The target is a bacterial DUF488 domain-containing protein.

Target sequence: MDIRCKRIYEHPAPLDGHRVLVDRLWPRGIRRTEAQLELWLPEIAPSNELRRWFAHEPQRFDEFTQRYRLELAGQAERLGQLRALAETGTLTLLYATRDDRRNNACVLADQLRASECRKS

Starting nanobody, numbered sequentially along its chain: QWQLVESGGGLVQAGGSLRLSCTASGFPVSKVYMGWYRQTAGNEREWVAFIVGELFTNYADSVKGRFTISRDNAKNTVYLQMNSLKPEDTAVYYCATHFARGGESYLYWGQGTPVTVSS

Predicted starting complex, target first:
């Protein structure tokens, strides 16, 4: 499977393949028509409680990863949908945060047996 | 050799319906992603709907509740049923599939079928 992570603020590219937003909140400053999404899957994102606790603090990322993996253990149906897309072509998981390594999309990608997050 | 042939486009009044067909050769539509896209002059193409596997379908917000994607495996054909058509739906409609080459994903396109919705 070829699974990538990309900031939603970077321009869409044809090689992105299946473009899926995996944040719970819609990103500021992006219109729906500009995002070129095949799927917005907010239900796969970390819970609001976990997101607020993490608050993008890098020192919390290891614990965030463990807690988010526990939340993902209850998401078999949605993980299956993402895997089905990834089996047919590149799957690009989109996220809004500026940290391109310590974010929910990278943890989700690892859970799907994904490639490391890439800058395009 | 892969081929995708779209048909069923035409002129229709607002509020009307059309069914587009996409017949594939060289691969089974049941085993792949199949998507519908549309493009107006001077704009980038816009994703409309996809079908993957048995029951995984999704639609762009602009067409939800009006368009339905379906598949007939015996005819190796994917359909787009378009109801309650609006002038904004005027576009050339393409079917497409993803394929992988060298670890990257590409879209393979049909030639397109034009749809015009008049008010």
């Amino acid at each position: 499977m070829d699974i990538r992570c990309k900031r939603i603020y970077e321009h869409p590219a044809p090689l992105d393949g299946h473009r899926v937003l995996v944040d719970r909140l819609w990103p500021r400053g992006i219109r729906r028509t500009e995002a070129q999404l095949e799927l917005w899957l907010p239900e796969i994102a970390p819970s609001n409680e976990l997101r607020r606790w993490f608050a993008h603090e890098p020192q919390r990322f290891d614990e965030f990863t463990q807690r988010y993996r526990l939340e993902l253990a209850g998401q078999a149906e949605r993980l299956g949908q993402l895997r089905a897309l990834a089996e047919t072509g590149t799957l690009t998981l989109l996220y809004a945060t500026r940290d391109d390594r310590r974010n929910n999309a990278c943890v989700l990608a690892d859970q799907l047996r994904a490639s490391e997050c890439r800058k395009s | 050799q892969w081929q995708l042939v779209e048909s069923g486009g035409g002129l229709v009044q607002a509020g009307g319906s059309l069914r587009l067909s996409c017949t594939a050769s060289g691969f089974p539509v049941s085993k792949v992603y199949m998507g519908w896209y549309r493009q107006t002059a001077g704009n980038e193409r816009e994703w409309v709907a996809f079908i993957v596997g048995e029951l995984f379908t999704n639609y762009a917000d602009s067409v939800k509740g009006r368009f339905t994607i379906s598949r007939d495996n015996a005819k190796n054909t994917v359909y787009l049923q378009m109801n309650s058509l609006k002038p904004e739906d005027t576009a050339v409609y393409y079917c497409a599939t993803h394929f992988a080459r060298g670890g990257e994903s590409y879209l393979y396109w049909g030639q397109g079928t034009p749809v015009t919705v008049s008010s």

Every structure and outcome below reflects a computed prediction of the interface rather than a laboratory measurement.

The first trial made the mutation H98->R in the binder's CDR3, and the predicted effect was strongly positive. Histidine had rested against target G17 and H18, and arginine lay against the same two residues. Its longer, more flexible, positively charged side chain may have suited a patch close to the target's acidic E38, although the unchanged contacts did not establish this. The variant became the template, the running best on which further mutations were made.

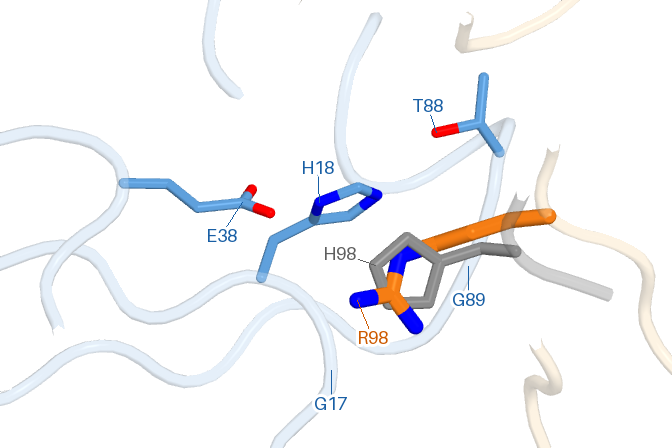
H98->R near target G17, H18 and E38, with the old side chain in gray, the new one in orange and target residues in blue. In every panel, a dashed line is a polar contact in that particular model; the discussion ignores those that don't recur across predictions.

The second trial combined Y33->F/F56->V, in CDR1 and CDR2, and the variant was predicted to bind far worse. In the template, binder Y33 touched target H18, E38 and T88 and hydrogen-bonded to E38, while binder F56 lay against target L39, Q81 and L85. The double mutant could not be placed reliably on the target. Losing the tyrosine hydroxyl, the large ring at position 56, or both could have been responsible, and neither mutation was kept.

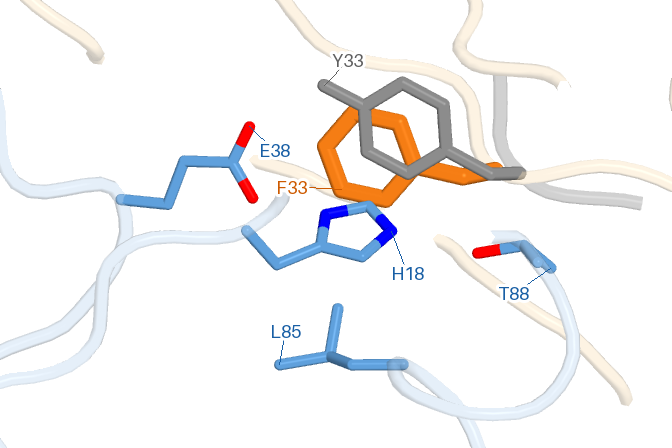
Y33->F with target H18, E38, L85 and T88.

In the third trial, F50->M in CDR2 had a strongly negative predicted effect. The phenylalanine had packed against target E38 and L85, whereas the methionine variant had no well-defined binding mode. Methionine is also hydrophobic, but it is flexible and lacks a flat face, so the shape of the ring probably mattered. The template retained F50.

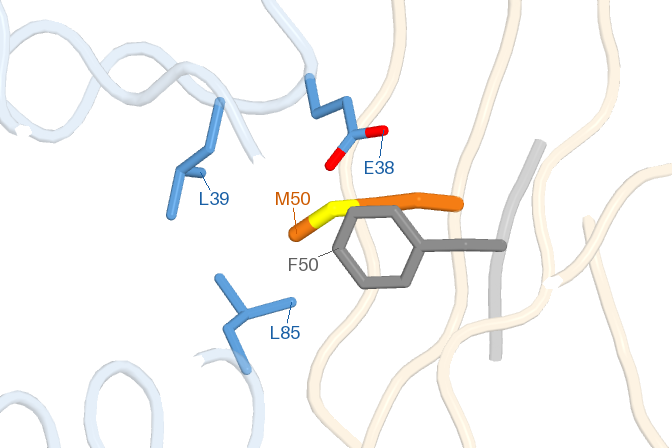
F50->M beside target E38, L39 and L85.

The fourth trial, G103->A in CDR3, left predicted binding about the same. Glycine had only grazed target D2, and alanine brushed target D2, R4 and T90 just as lightly. There appeared to be room for a methyl group but little for it to grip, and the template was unchanged.

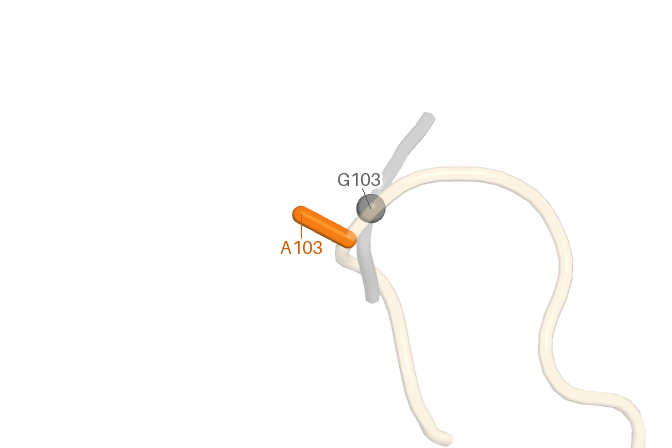
G103->A, with no target residue close enough to be drawn.

With Y33->W in CDR1, the fifth trial gave a variant predicted to bind worse. Tryptophan kept the packing against target H18, E38 and T88 but lost the hydrogen bond to E38. A tyrosine hydroxyl is a good donor to a carboxylate, and the larger ring apparently did not make up for its absence. Y33 stayed in the template.

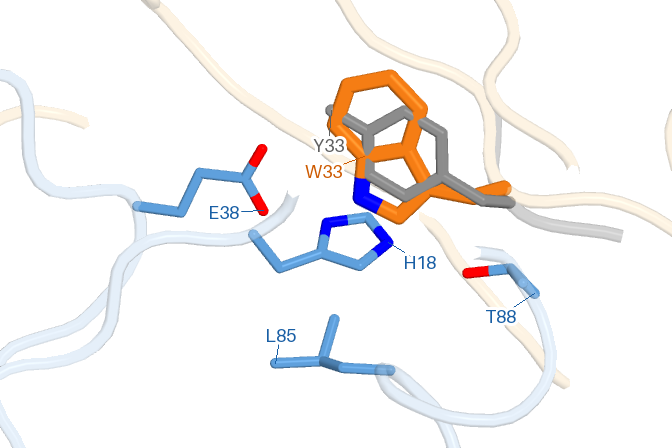
Y33->W among target H18, E38, L85 and T88.

The sixth trial introduced R98->Y in CDR3, and the predicted effect was strongly negative. Arginine had lain along target G17 and H18, but with tyrosine the binder's position became uncertain. Since both histidine and tyrosine fared much worse than arginine, this site seemed to prefer a long, flexible cation to a ring. R98 was retained.

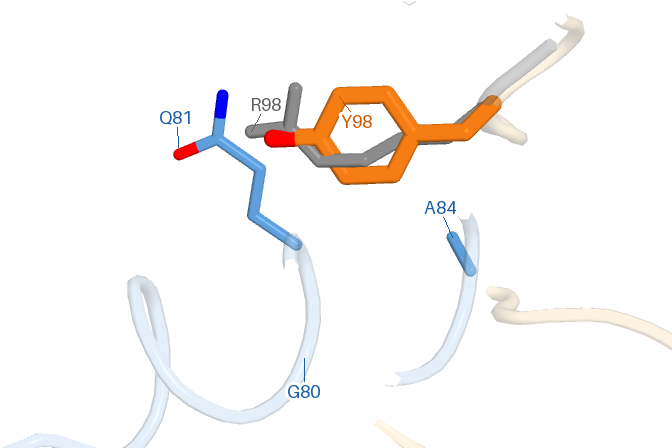
R98->Y, with the old binder superimposed on the new pose and target G80, Q81 and A84 drawn.

The seventh trial paired V32->N/F99->V, in CDR1 and CDR3, and this variant was predicted to bind better. Binder V32 had just grazed target T88, while N32 had no lasting target contact, nor did either residue at position 99. Elsewhere, the backbone of binder G103 gained a hydrogen bond to target R4, and binder S105 lost its packing against target G89. An adjustment of the loops was a plausible cause, but neither mutation could be credited alone. Both entered the template.

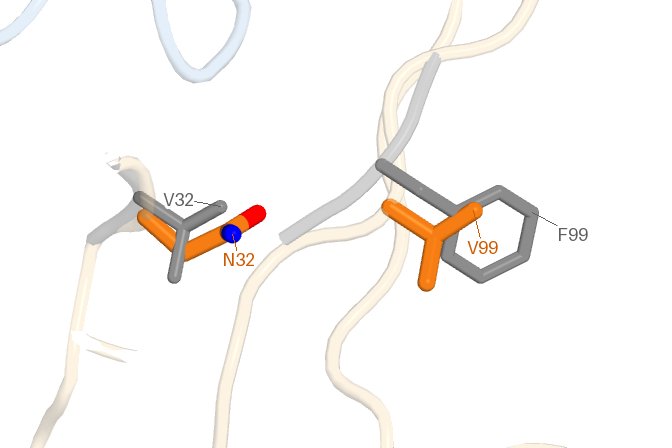
V32->N/F99->V, with no target residue near enough to show.

For the eighth trial, F56->I in CDR2, the predicted effect was strongly negative. The phenylalanine ring had covered Q81 and L85, about one turn apart on a target helix, and the isoleucine variant gave no dependable arrangement of the complex. A shorter, branched side chain probably could not span this surface, however hydrophobic it was. The mutation was dropped.

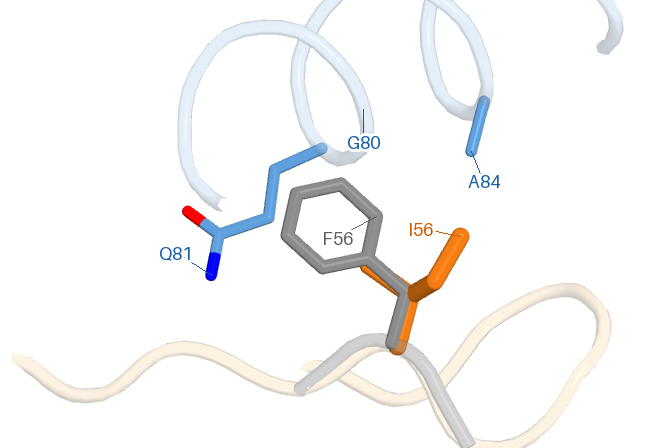
F56->I, with the old binder overlaid on the new pose, alongside target G80, Q81 and A84.

The ninth trial placed S105->K in CDR3 and was predicted to worsen binding. In this template, serine made only light contact with target G17, G89 and T90. Lysine packed against target T88 and G89 and hydrogen-bonded to the backbone of target E87. Binder R98 also gained a hydrogen bond to target H18, but the one from binder G103 to target R4 disappeared. Accommodating the long side chain may have disturbed CDR3 at a cost the new contacts did not repay, and S105 was kept.

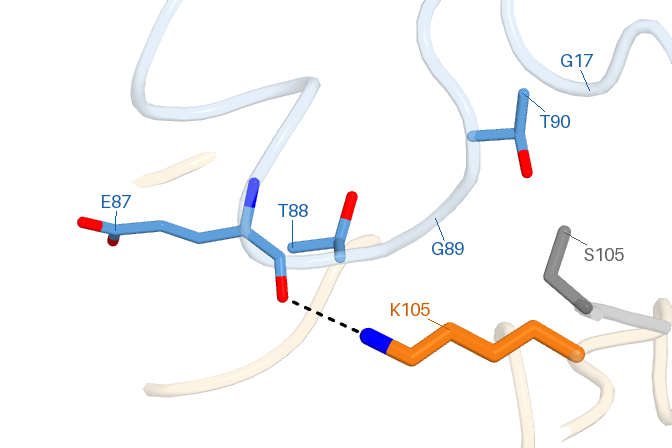
S105->K with target G17, E87, T88, G89 and T90.

In the tenth trial, P28->T in CDR1 had an essentially neutral predicted effect. Neither residue made sustained contact with the target, and the backbone constraint imposed by proline seemed unimportant here. The template stayed as it was.

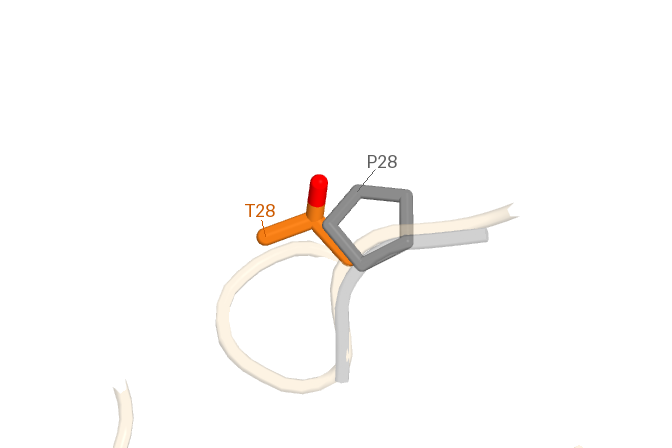
P28->T, with no target residue within drawing distance.

The eleventh trial made F56->H in CDR2, and the variant was predicted to bind far worse. Phenylalanine had contacted target Q81 and L85, whereas histidine lay against target G80 and Q81 and hydrogen-bonded to the Q81 backbone. Binder Y33 and N58 gained packing against target L85 and L39, respectively, and binder R98 gained a hydrogen bond to target H18. These additions apparently could not replace a nonpolar ring over the target's leucine. Together with the isoleucine result, this suggested that position 56 needed both aromatic shape and hydrophobicity. F56 remained.

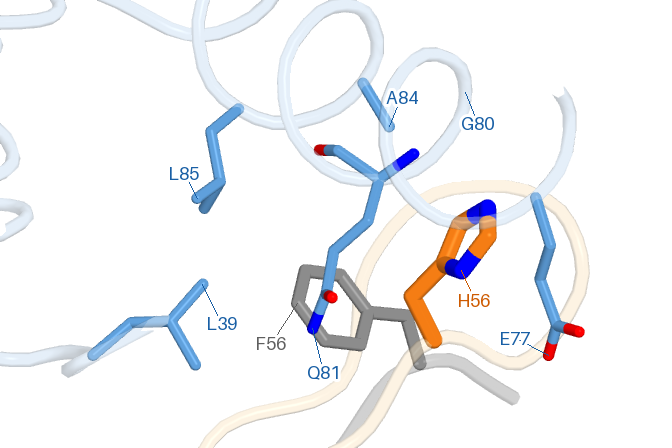
F56->H near target L39, G80, Q81, A84 and L85.

The twelfth trial, A100->R in CDR3, had a positive predicted effect. Alanine had brushed target T88 and G89, and arginine only skimmed G89, so direct contact offered little explanation. Elsewhere, binder E104 formed a salt bridge with target R4 while also approaching the like-charged target D2, and W47 of the binder's framework gained packing against target L37. Two interactions present in the template were lost: a salt bridge from binder R98 to target E38, and the hydrogen bond from binder G103 to target R4. The benefit may have come from this rearrangement as a whole, and R100 was carried forward.

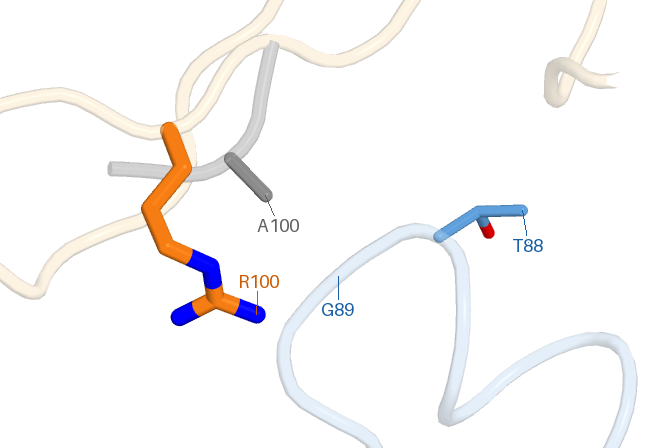
A100->R beside target T88 and G89.

Predicted binding hardly changed with Y106->W, the CDR3 mutation of the thirteenth trial. Either ring rested on target L15, although with tryptophan the hydrogen bond from binder S105 to the backbone of target T90 was lost. Tyrosine seemed to supply enough surface for this leucine already, and it stayed in the template.

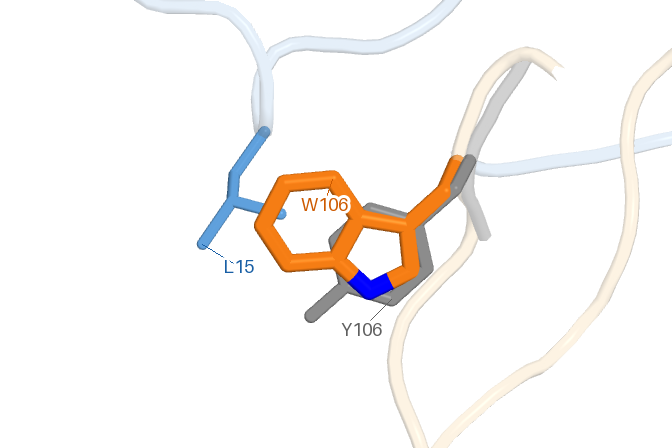
Y106->W next to target L15.

The fourth variant position in CDR1 order aside, the fourteenth trial made N32->S in CDR1, with a roughly neutral predicted effect. Both small polar side chains made only glancing contact with target T88, leaving little to distinguish them. N32 was retained.

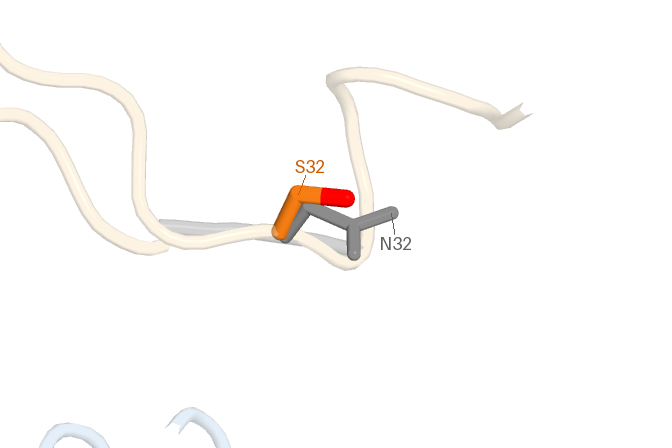
N32->S, with no target residue close enough to appear.

In the fifteenth trial, L55->G in CDR2 gave a variant predicted to bind better. Neither residue held a stable contact with the target, but nearby binder V52 gained packing against target L85. Glycine permits backbone conformations that leucine disfavors, so it may have let CDR2 settle more closely against the target helix. G55 joined the template.

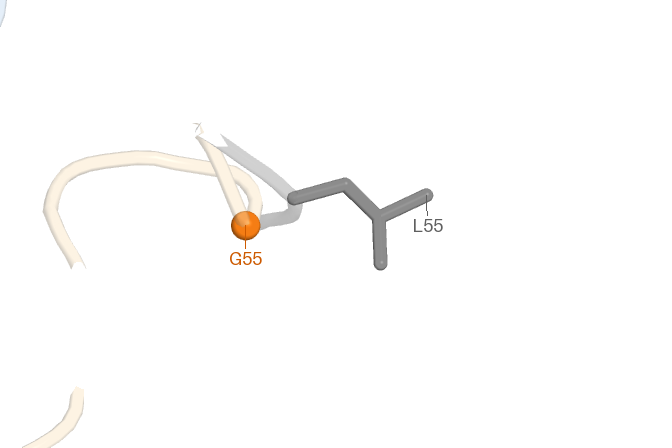
L55->G, with no target residue near enough to be included.

The sixteenth trial combined G53->F/R98->T, in CDR2 and CDR3, and the predicted effect was strongly negative. Binder G53 had lightly touched target A84, and binder R98 had packed against target G17 and H18. With both replaced, no reliable binding mode emerged. Phenylalanine might have crowded the helix, and threonine lacked the reach and charge of arginine, but the two effects could not be separated. Neither mutation was kept.

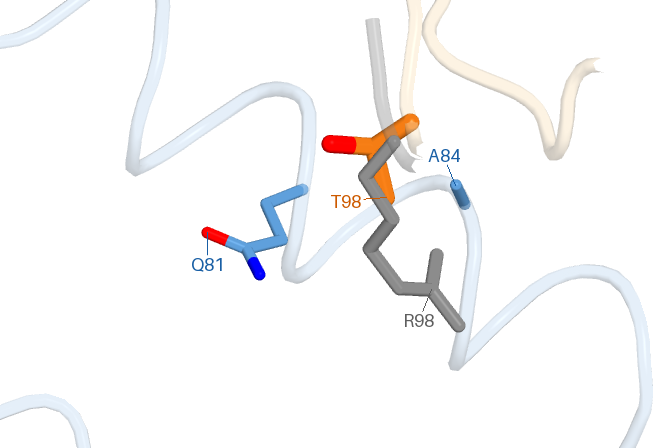
R98->T, with the old binder superimposed on the new pose and target Q81 and A84 drawn.

The best design overall was the template from the fifteenth trial, which carried V32->N/L55->G/H98->R/F99->V/A100->R. It was predicted to bind far better than the starting nanobody, and its interface was modelled with confidence.

Final sequence: QWQLVESGGGLVQAGGSLRLSCTASGFPVSKNYMGWYRQTAGNEREWVAFIVGEGFTNYADSVKGRFTISRDNAKNTVYLQMNSLKPEDTAVYYCATRVRRGGESYLYWGQGTPVTVSS

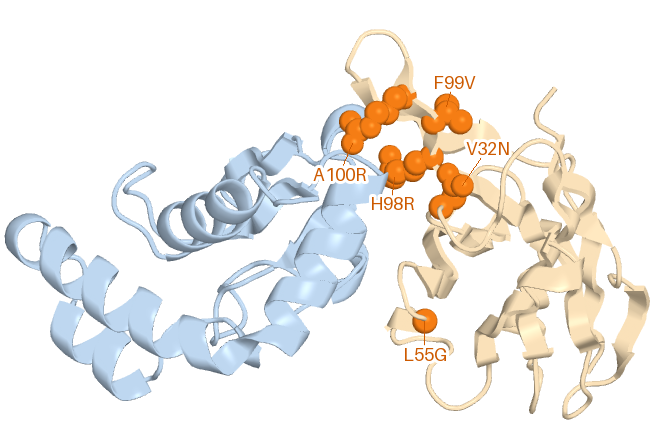
The whole final complex, with the target in pale blue, the binder in pale orange and side chains that differ from the start as orange spheres.

Against this target, the predictions favor a binder with aromatic side chains gathered around target E38 and the helix bearing Q81 and L85. On the binder, that means tyrosine at 33, able both to pack and to hydrogen-bond to target E38, and phenylalanine at 50 and 56. They also strongly favor arginine at 98, against target G17 and H18. Around this core, the modelled interface includes binder W47 against target L37 and E38, a hydrogen bond from binder N58 to the target's E38 backbone, and salt bridges from binder D61 and E104 to target R32 and R4, respectively, although no trial varied these four binder positions.

Elsewhere in the binder's loops, the predictions favor glycine at 55, arginine at 100 and the N32/V99 pair, probably for indirect effects, and they accept either tyrosine or tryptophan at 106. They argue against aliphatic replacements at 50 or 56, histidine at 56, tryptophan at 33, histidine or tyrosine at 98, and lysine in place of the small serine at 105, even where such a change adds new contacts.